The target is rubrerythrin from an unclassified Phycisphaerae bacterium.

Target sequence: MQTNNSQAGSADLPETVPPPTDESPGHGPDKLLAIGAYGETVAAYRYLVLSEKASREDHRRTFADMADEEQGHKQRLQKLLAELYPQADFVLAPEDKELVVTGPRVIDVRDDASIGEAMRMILDTERKTAAFYAEHARHMPTAALRALFKELAEEGAEHHQRLREIARETGLPDS

Starting binder: MKIIEKAKEFFEDIIRDFDSDDPEEVLEMLKELLTIALKSNSRSDSAGPIAPDFLKLLFEFRSRR

Computed backbone of the complex, before any changes:
Amino acid sequence: MQTNNSQAGSADLPETVPPPTDESPGHGPDKLLAIGAYGETVAAYRYLVLSEKASREDHRRTFADMADEEQGHKQRLQKLLAELYPQADFVLAPEDKELVVTGPRVIDVRDDASIGEAMRMILDTERKTAAFYAEHARHMPTAALRALFKELAEEGAEHHQRLREIARETGLPDS
Amino acid sequence: MKIIEKAKEFFEDIIRDFDSDDPEEVLEMLKELLTIALKSNSRSDSAGPIAPDFLKLLFEFRSRR
């Protein structure tokens, strides 16, 4: 082959090394799936807590539905990770987790002021996860994985809107 | 039942997937899930203690540190 640049950098091992894993946050599609699954697990947990603590029955039901939806998203991502990258062996760094989560994983929902803060945190988290999926969809190697990330970005936007409606119905200040 | 089953699934997911997180924060999440499961069980008057299953998982998490 022609490329003299790789010749200079390949003194140790055969050129079986793929391009550096820096084409997305230093990691390939296996890590992007894991980051998404991590964020979905946090989201599902937070919605489950809200489903038990919200004062209105219709809001509790909506949060329970959202917890189910996020758990389903997590399960899809984890299944694909295990099927497509069974040899993946990594630990997410704190900066990876910050791509899909805002604030402490534990949410404090004890009174109206604390539920308002929890809602703001979750709204920001939904915005982050939607942006994460939209940003990285083009980095996924197959049309099916790209479509999945686009779908999850759209679901995140939908969840964000449902949360805003609940916040409005609860009379919670957004700012 | 449905909430209890969800709480158990989330408990297992958190133990499995949050290995590198701050263990004290993970413990707080797990305690909250246990509280949710216990409250749901009490309200439904449903069968059986659920705490042993959750305590076993919690012990396994703490032993990993």

All structures and outcomes below are computed predictions of how the two chains meet, not measurements.

## Mutant 1

On the binder's first helix, Glu9 grazes the target's Gln71 and Gln75, while Asp13 bonds to its Gln71 and Lys74. Binder loop residue Phe18 rests on the target's Tyr38, Thr41 and Val42. What does E9Q/D13E/F18W do?

Result: It is predicted to bind worse, with no reliable placement. Tryptophan may be too bulky here, but the mutations cannot be separated. The starting design remains the current lead.

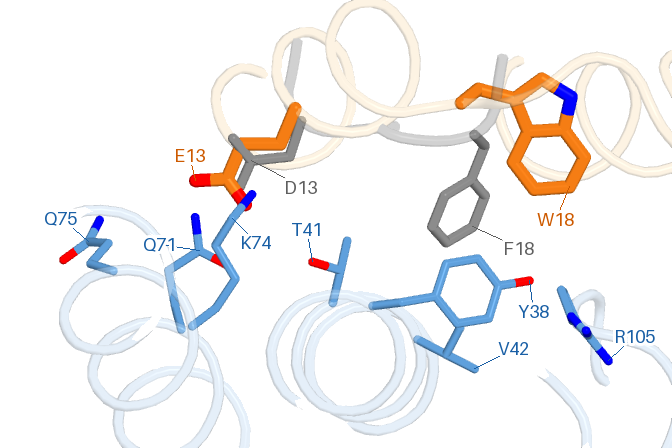
F18W and D13E overlaid on the earlier pose near the target's Tyr38 and Lys74, with old side chains gray, new ones orange and target residues blue. Throughout, dashed lines are the polar contacts of just the one model drawn; a bond that most other predictions lack is treated as absent in the text.

## Mutant 2

On the binder's second helix, Met29 touches the target's Tyr45, Arg105 and Val106, and Ile36 its Leu48, Val49 and Glu52. Binder loop residue Arg43 pairs with that glutamate. How does M29V/I36R/R43N fare?

Result: It scores below the current lead and docks unreliably. Putting a charge against the target's Leu48 and Val49 is one plausible cost.

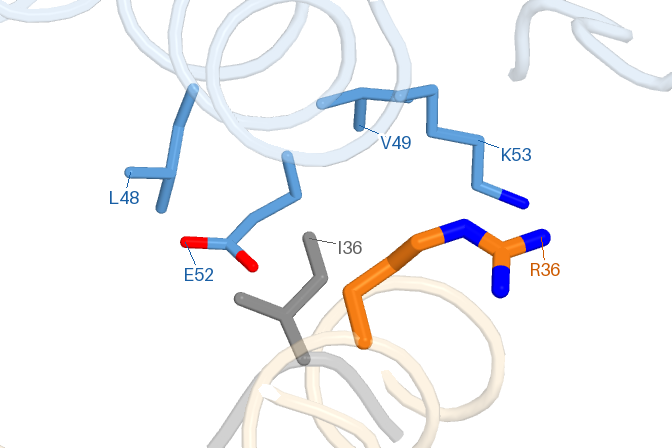
I36R overlaid on the earlier pose beside the target's Leu48, Val49 and Glu52.

## Mutant 3

In the first helix, binder Ile3 lies against the target's Leu48, and binder Asp17 forms a salt bridge with its Lys74. What follows from I3Q/D17Q?

Result: The pair is predicted to boost binding and becomes the current lead. Gln3 makes no lasting contact, but Gln17 hydrogen-bonds to the target's Thr41 and Tyr38 backbone. Its longer, neutral side chain may suit this spot better.

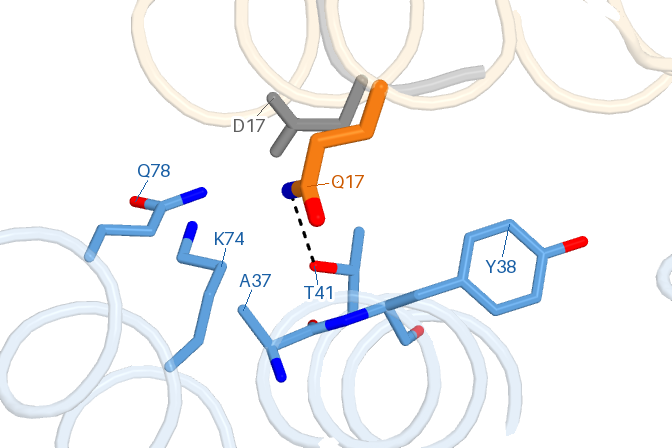
D17Q with the target's Tyr38, Thr41 and Lys74.

## Mutant 4

Binder Lys6 (first helix) and Lys39 (second helix) only brush the target's Asp68 and Glu52, respectively. Binder loop residue Asp21 bonds to its Tyr38 and Lys97. How does K6L/D21E/K39R compare?

Result: It is predicted to be deleterious. Leu6 meets the target's Gln71, and Glu21 adds a salt bridge to its Arg105, but binder Gln17 loses its backbone hydrogen bond. The contacts offer no clear explanation.

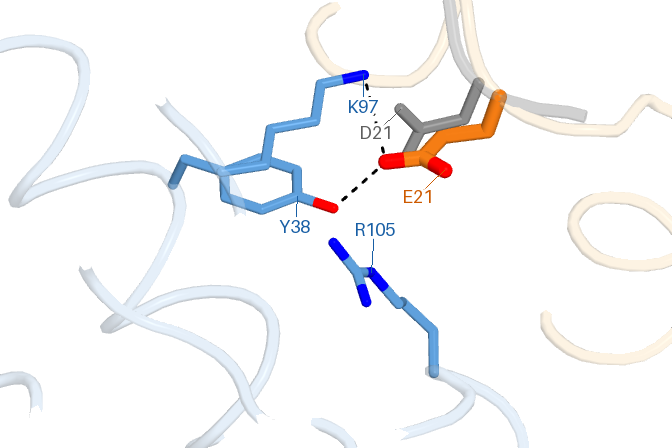
D21E with the target's Tyr38, Lys97 and Arg105.

## Mutant 5

Binder Gln3 has no regular partner, and binder Lys6 skims the target's Asp68. What is the effect of Q3R/K6L?

Result: Predicted binding is greatly diminished. Arg3 pairs with the target's Glu52 and Leu6 lies against its Asp68, but binder Gln17, Ser20 and Asp21 lose hydrogen bonds. The helix may shift at the loop's expense.

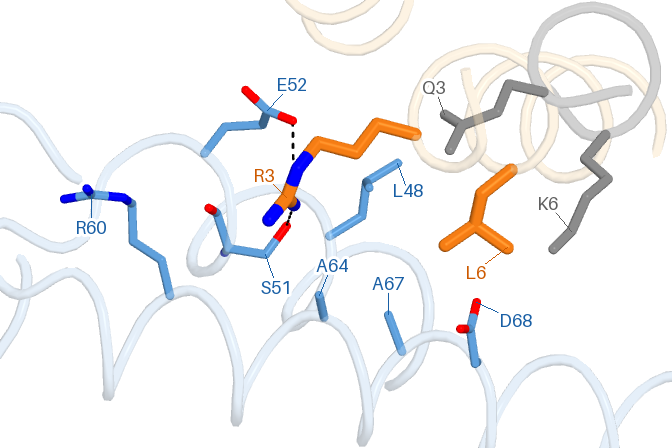
K6L and Q3R near the target's Leu48, Glu52 and Asp68.

## Mutant 6

Binder Asp21 holds the target's Tyr38 and Lys97, while Glu32, on the binder's second helix, pairs with the target's Lys53. Where does D21E/E32F land?

Result: It scores below the current lead. Glu21 keeps the same partners, and Phe32 covers the target's Tyr45, Leu48, Val49 and Glu52. However, binder Phe18, Glu25 and Leu33 lose packing, which may outweigh the gain.

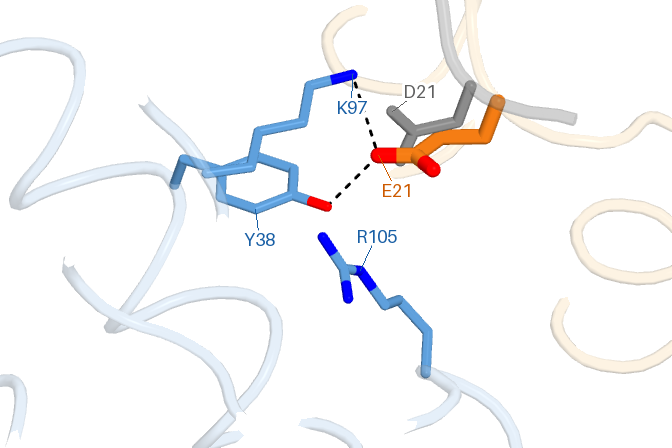
D21E beside the target's Tyr38, Lys97 and Arg105.

## Mutant 7

Along the binder's first helix, Asp13 pairs with the target's Lys74, Ile14 grazes its Thr41 and Tyr45, and Arg16 brushes its Gln78. What does D13A/I14E/R16Y do?

Result: It is predicted to bind far worse, with no dependable pose. Removing a salt bridge and placing a charge beside a largely nonpolar surface could both contribute.

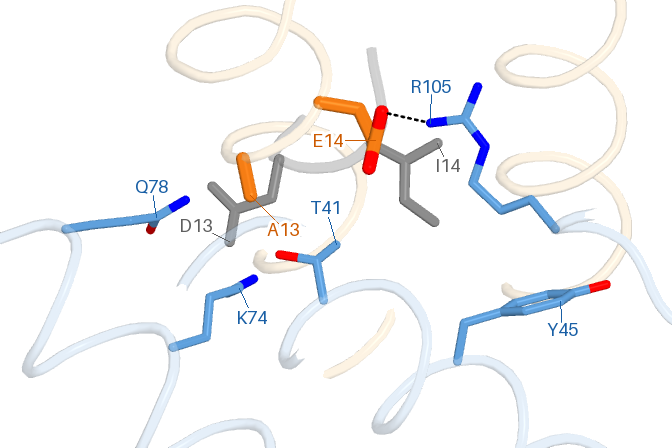
D13A and I14E near the target's Thr41, Tyr45 and Lys74.

## Mutant 8

Binder Phe10, in the first helix, sits against the target's Ala44, Tyr45, Leu48 and Gln71. Binder Leu55, in the third, makes no sustained target contact. How does F10L/L55R fare?

Result: It is predicted to be beneficial and becomes the current lead. Leu10 keeps those partners except Tyr45, and binder Gln3, Lys6 and Glu9 gain polar contacts. A smaller hydrophobic residue may seat the helix better, though Arg55 could contribute without touching the target.

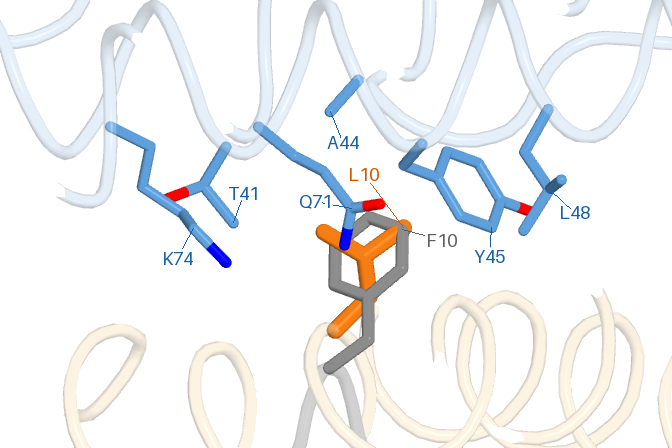
F10L among the target's Ala44, Tyr45, Leu48 and Gln71.

## Mutant 9

Binder Lys6 now touches the target's Leu48 and Gln71 and pairs with its Asp68. On the binder's second helix, Glu28 skims the target's Tyr45 and Val106, and Leu33 rests on that tyrosine. What about K6Q/E28Y/L33A?

Result: The mutant is predicted to diminish binding. Tyr28 reaches the target's Val106, but Gln6 lacks the salt bridge and Ala33 falls short of the target. Lost packing and lost loop hydrogen bonds from binder Ser20 may be responsible.

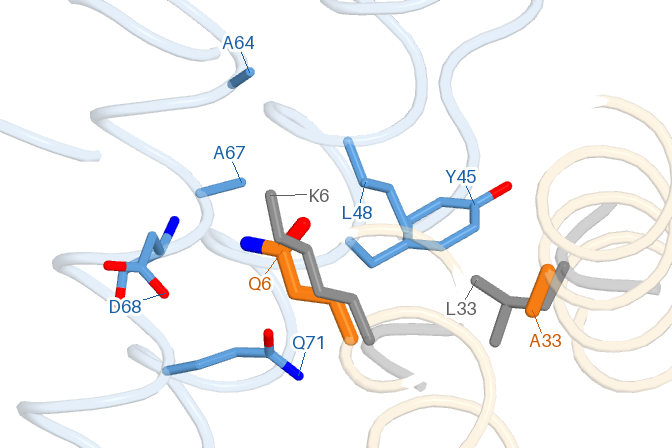
K6Q and L33A near the target's Tyr45, Asp68 and Gln71.

## Mutant 10

Binder Lys6 still contacts the target's Leu48, Asp68 and Gln71, and binder Leu33 its Tyr45. How does K6H/L33Y compare?

Result: It scores far below the current lead, and its placement is uncertain. Either ring might fit poorly where a more flexible side chain sat.

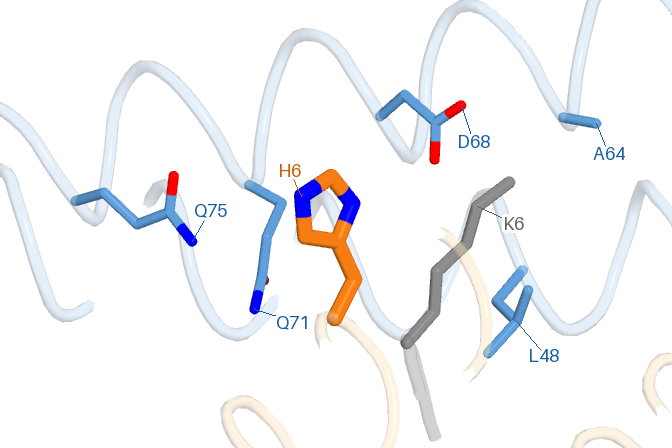
K6H near the target's Leu48, Asp68 and Gln71.

## Mutant 11

Binder Lys2, just before the first helix, shares the target's Asp68 as a salt-bridge partner with binder Lys6. What happens with K2S/K6L?

Result: It is predicted to bind better and takes over as the current lead. Ser2 leaves the interface, while Leu6 nestles against the target's Leu48, Ala67 and Gln71. Since K6L also appears in mutants 4 and 5, any benefit probably depends on neighbors such as binder Ser2 or Leu10.

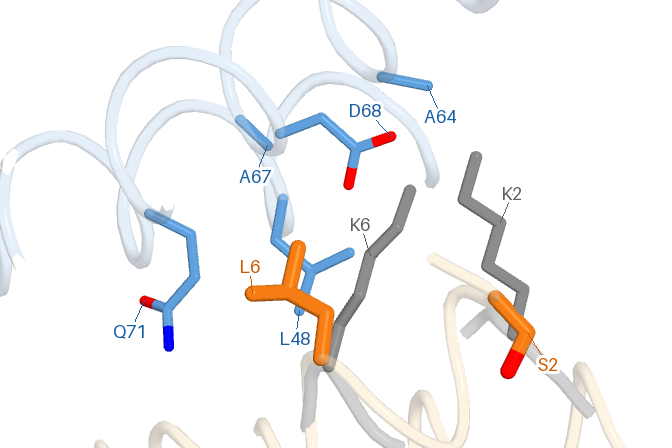
K6L and K2S near the target's Leu48, Ala67, Asp68 and Gln71.

## Mutant 12

Binder Glu32 touches the target's Tyr45 and pairs with its Lys53, while binder Lys39 only grazes its Glu52. What does E32F/K39R do?

Result: The change is predicted to be neutral, so the current lead stays. Phe32 spreads over the target's Tyr45, Leu48, Val49 and Glu52, and Arg39 pairs with that glutamate. Binder Ile36 and Arg43 lose contacts there, so gains and losses may cancel.

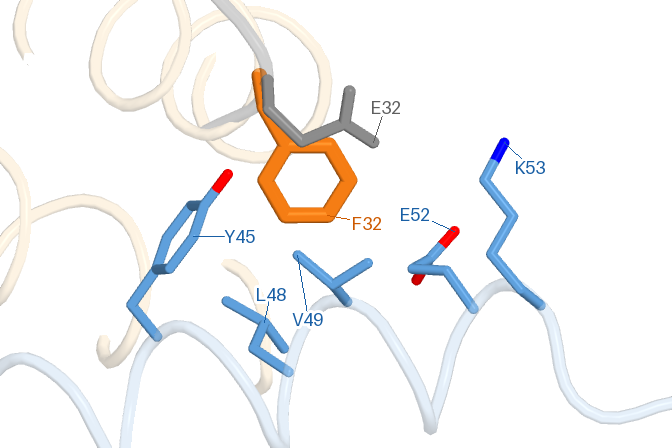
E32F with the target's Tyr45, Leu48, Val49, Glu52 and Lys53.

## Mutant 13

Binder Ala7, in the first helix, and Lys39 lightly touch the target's Leu48 and Glu52, respectively. Binder loop residue Ser20 hydrogen-bonds to its Lys97 and Leu92 backbone. How does A7I/S20G/K39R fare?

Result: It scores about level with the current lead and is not kept. Ile7 and Arg39 add little. Gly20 gives up serine's bonds, but binder Asp19 now engages the target's Val91 and Lys97, perhaps compensating.

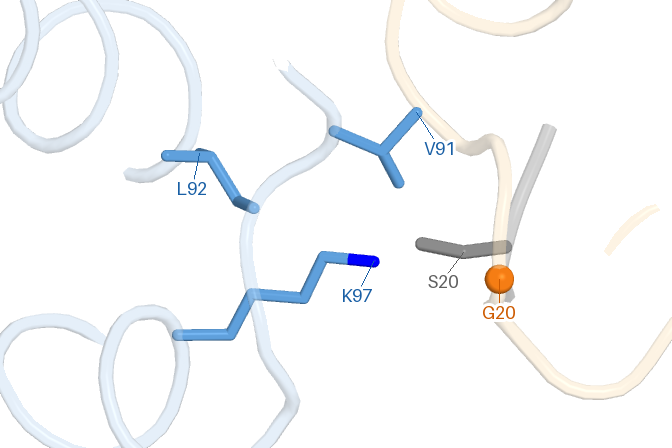
S20G beside the target's Val91, Leu92 and Lys97.

## Mutant 14

Binder Ala7 brushes the target's Leu48, and binder Leu10 lies among its Thr41, Ala44, Tyr45 and Gln71. What follows from A7P/L10K?

Result: The pair is predicted to be strongly deleterious, with no trustworthy pose. Proline tends to break helices, and lysine would bring charge into a mostly hydrophobic site. Either might suffice.

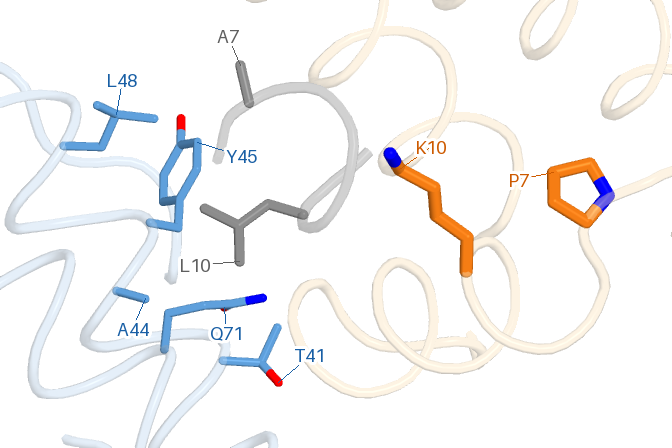
L10K and A7P overlaid on the earlier pose near the target's Ala44, Tyr45 and Leu48.

## Mutant 15

Binder Ser20 bonds to the target's Leu92 and Lys97, Glu32 contacts its Tyr45 and Lys53, and Lys39 skims its Glu52. How does S20G/E32F/K39R compare?

Result: It scores above the current lead and replaces it. Phe32 and Arg39 make the same contacts as in mutant 12, while binder Asp19 and Asp21 gain contacts with the target's Lys97. Only S20G distinguishes the two mutants, so glycine appears helpful in this setting, perhaps by letting the loop settle. Mutant 13 shows that it does not guarantee a gain.

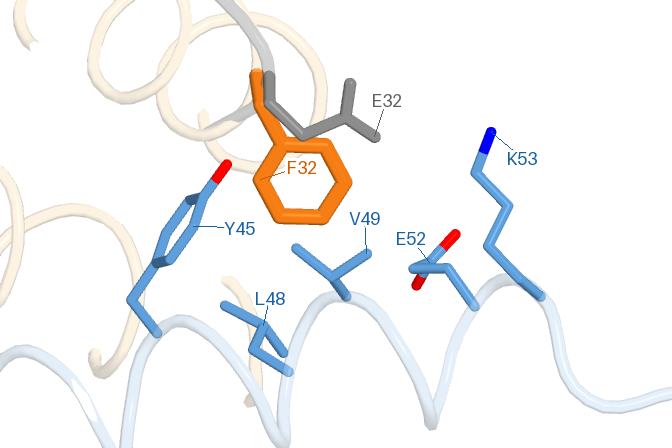
E32F against the target's Tyr45, Leu48, Val49 and Glu52.

## Mutant 16

Binder Asp13 bonds to the target's Gln71 and Lys74, and binder Asp21 to its Tyr38, Lys97 and Arg105. What is the effect of D13E/D21M?

Result: It is predicted to bind far worse. Glu13 loses its salt bridge and hydrogen-bonds to the target's Gln78, while Met21 merely leans on its Lys97. Binder Phe18 also loses its packing, suggesting that one or both aspartates help position the loop.

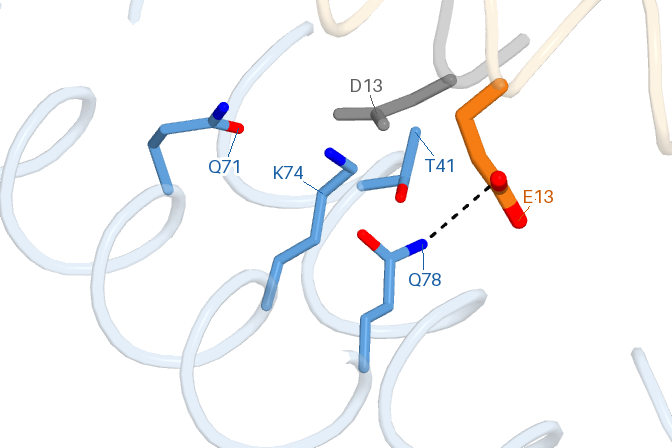
D13E with the target's Thr41, Gln71, Lys74 and Gln78.

## Mutant 17

Binder Leu10 fills the space by the target's Thr41, Ala44, Tyr45 and Gln71, and binder Asp21 pairs with its Lys97 and Arg105. What does L10A/D21Q do?

Result: Predicted binding drops sharply, and no convincing pose emerges. Alanine probably leaves a gap, and glutamine cannot form salt bridges, though their separate costs are unknown.

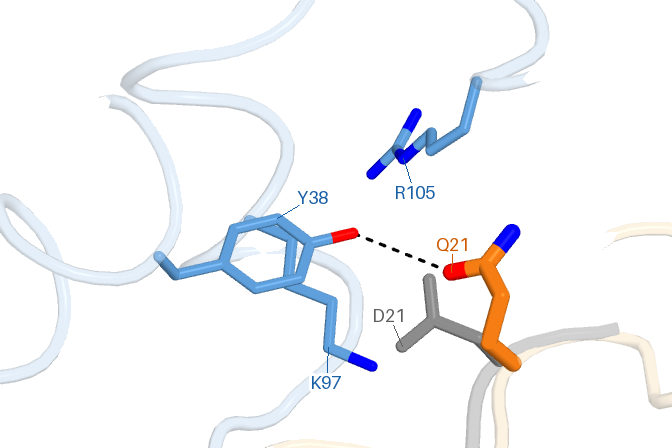
D21Q near the target's Tyr38, Lys97 and Arg105.

## Mutant 18

On the binder's second helix, Glu25 touches the target's Pro104 and Val106 and bonds to its Arg105 backbone. Binder Phe32 covers the target's Tyr45, Leu48, Val49 and Glu52. Where does E25H/F32V land?

Result: It falls below the current lead in score. His25 only grazes the target's Val106, and Val32 reaches just its Tyr45. The lost hydrogen bond and reduced coverage are likely causes.

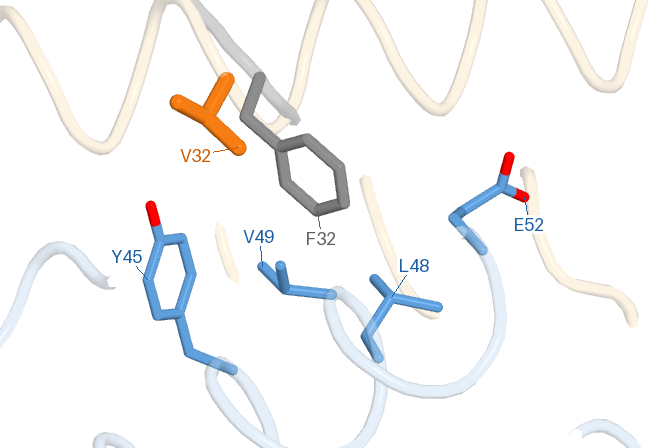
F32V with the target's Tyr45, Leu48, Val49 and Glu52.

## Mutant 19

Binder Glu9 hydrogen-bonds to the target's Gln71 and Gln75, and binder Phe18 sits on its Tyr38, Thr41 and Val42. How does E9L/F18W fare?

Result: It is predicted to diminish binding. Leu9 touches the target's Gln71 without hydrogen bonding, and Trp18 makes no stable contact. As in mutant 1, the larger ring may not fit, but it is never tested alone.

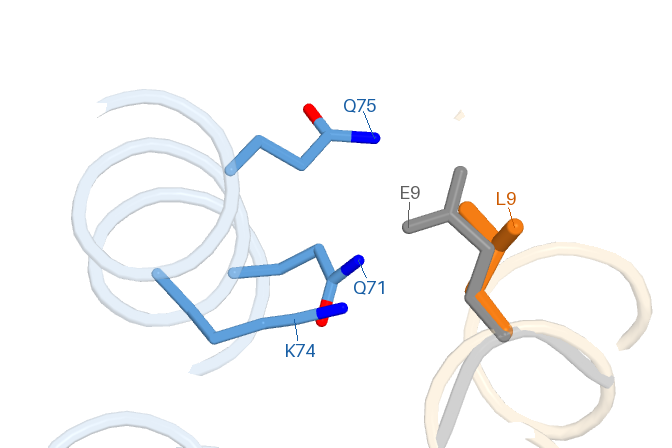
E9L beside the target's Gln71, Lys74 and Gln75.

## What the predictions favor

The best design is mutant 15, which carries K2S/I3Q/K6L/F10L/D17Q/S20G/E32F/K39R/L55R and is predicted to bind far better than the starting binder.

Final sequence: MSQIELAKELFEDIIRQFDGDDPEEVLEMLKFLLTIALRSNSRSDSAGPIAPDFRKLLFEFRSRR

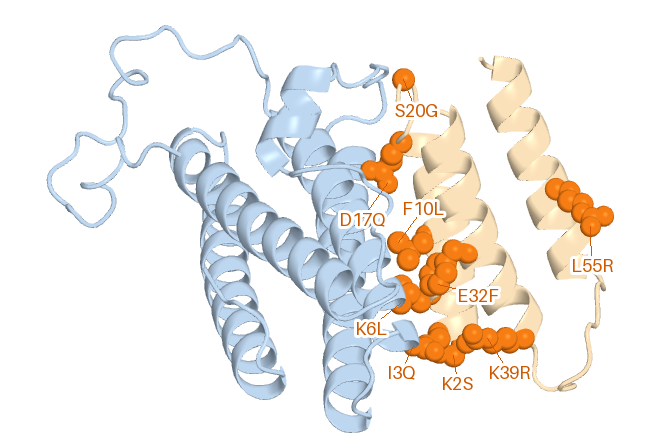
The final complex, with the target pale blue, the binder pale orange and side chains that differ from the start as orange spheres.

The predictions favor hydrophobic cover for the target's helical surface around Tyr45 and Leu48. Binder Leu10, Met29, Leu33 and Ile36 supply it, joined by Leu6 and Phe32, whose value depends on the accompanying mutations. Binder Phe18 covers the target's Tyr38, Thr41 and Val42.

Around this surface, the models favor polar partners: binder Glu9 and Asp13 for the target's Gln71, Gln75 and Lys74, Gln17 for its Thr41, and Arg39 for its Glu52. Facing the target's Lys97 and its Pro104 to Val106 loop, they favor acidic Asp21 and Glu25 on the binder, with a flexible Gly20 nearby.

Because mutations always come in groups, the warnings are inferences. The predictions argue against charges at binder positions 10, 14 and 36, proline in the first helix, alanine or tyrosine at 33, alanine at 10, tryptophan at 18, and replacing Asp13 or Asp21, even with glutamate.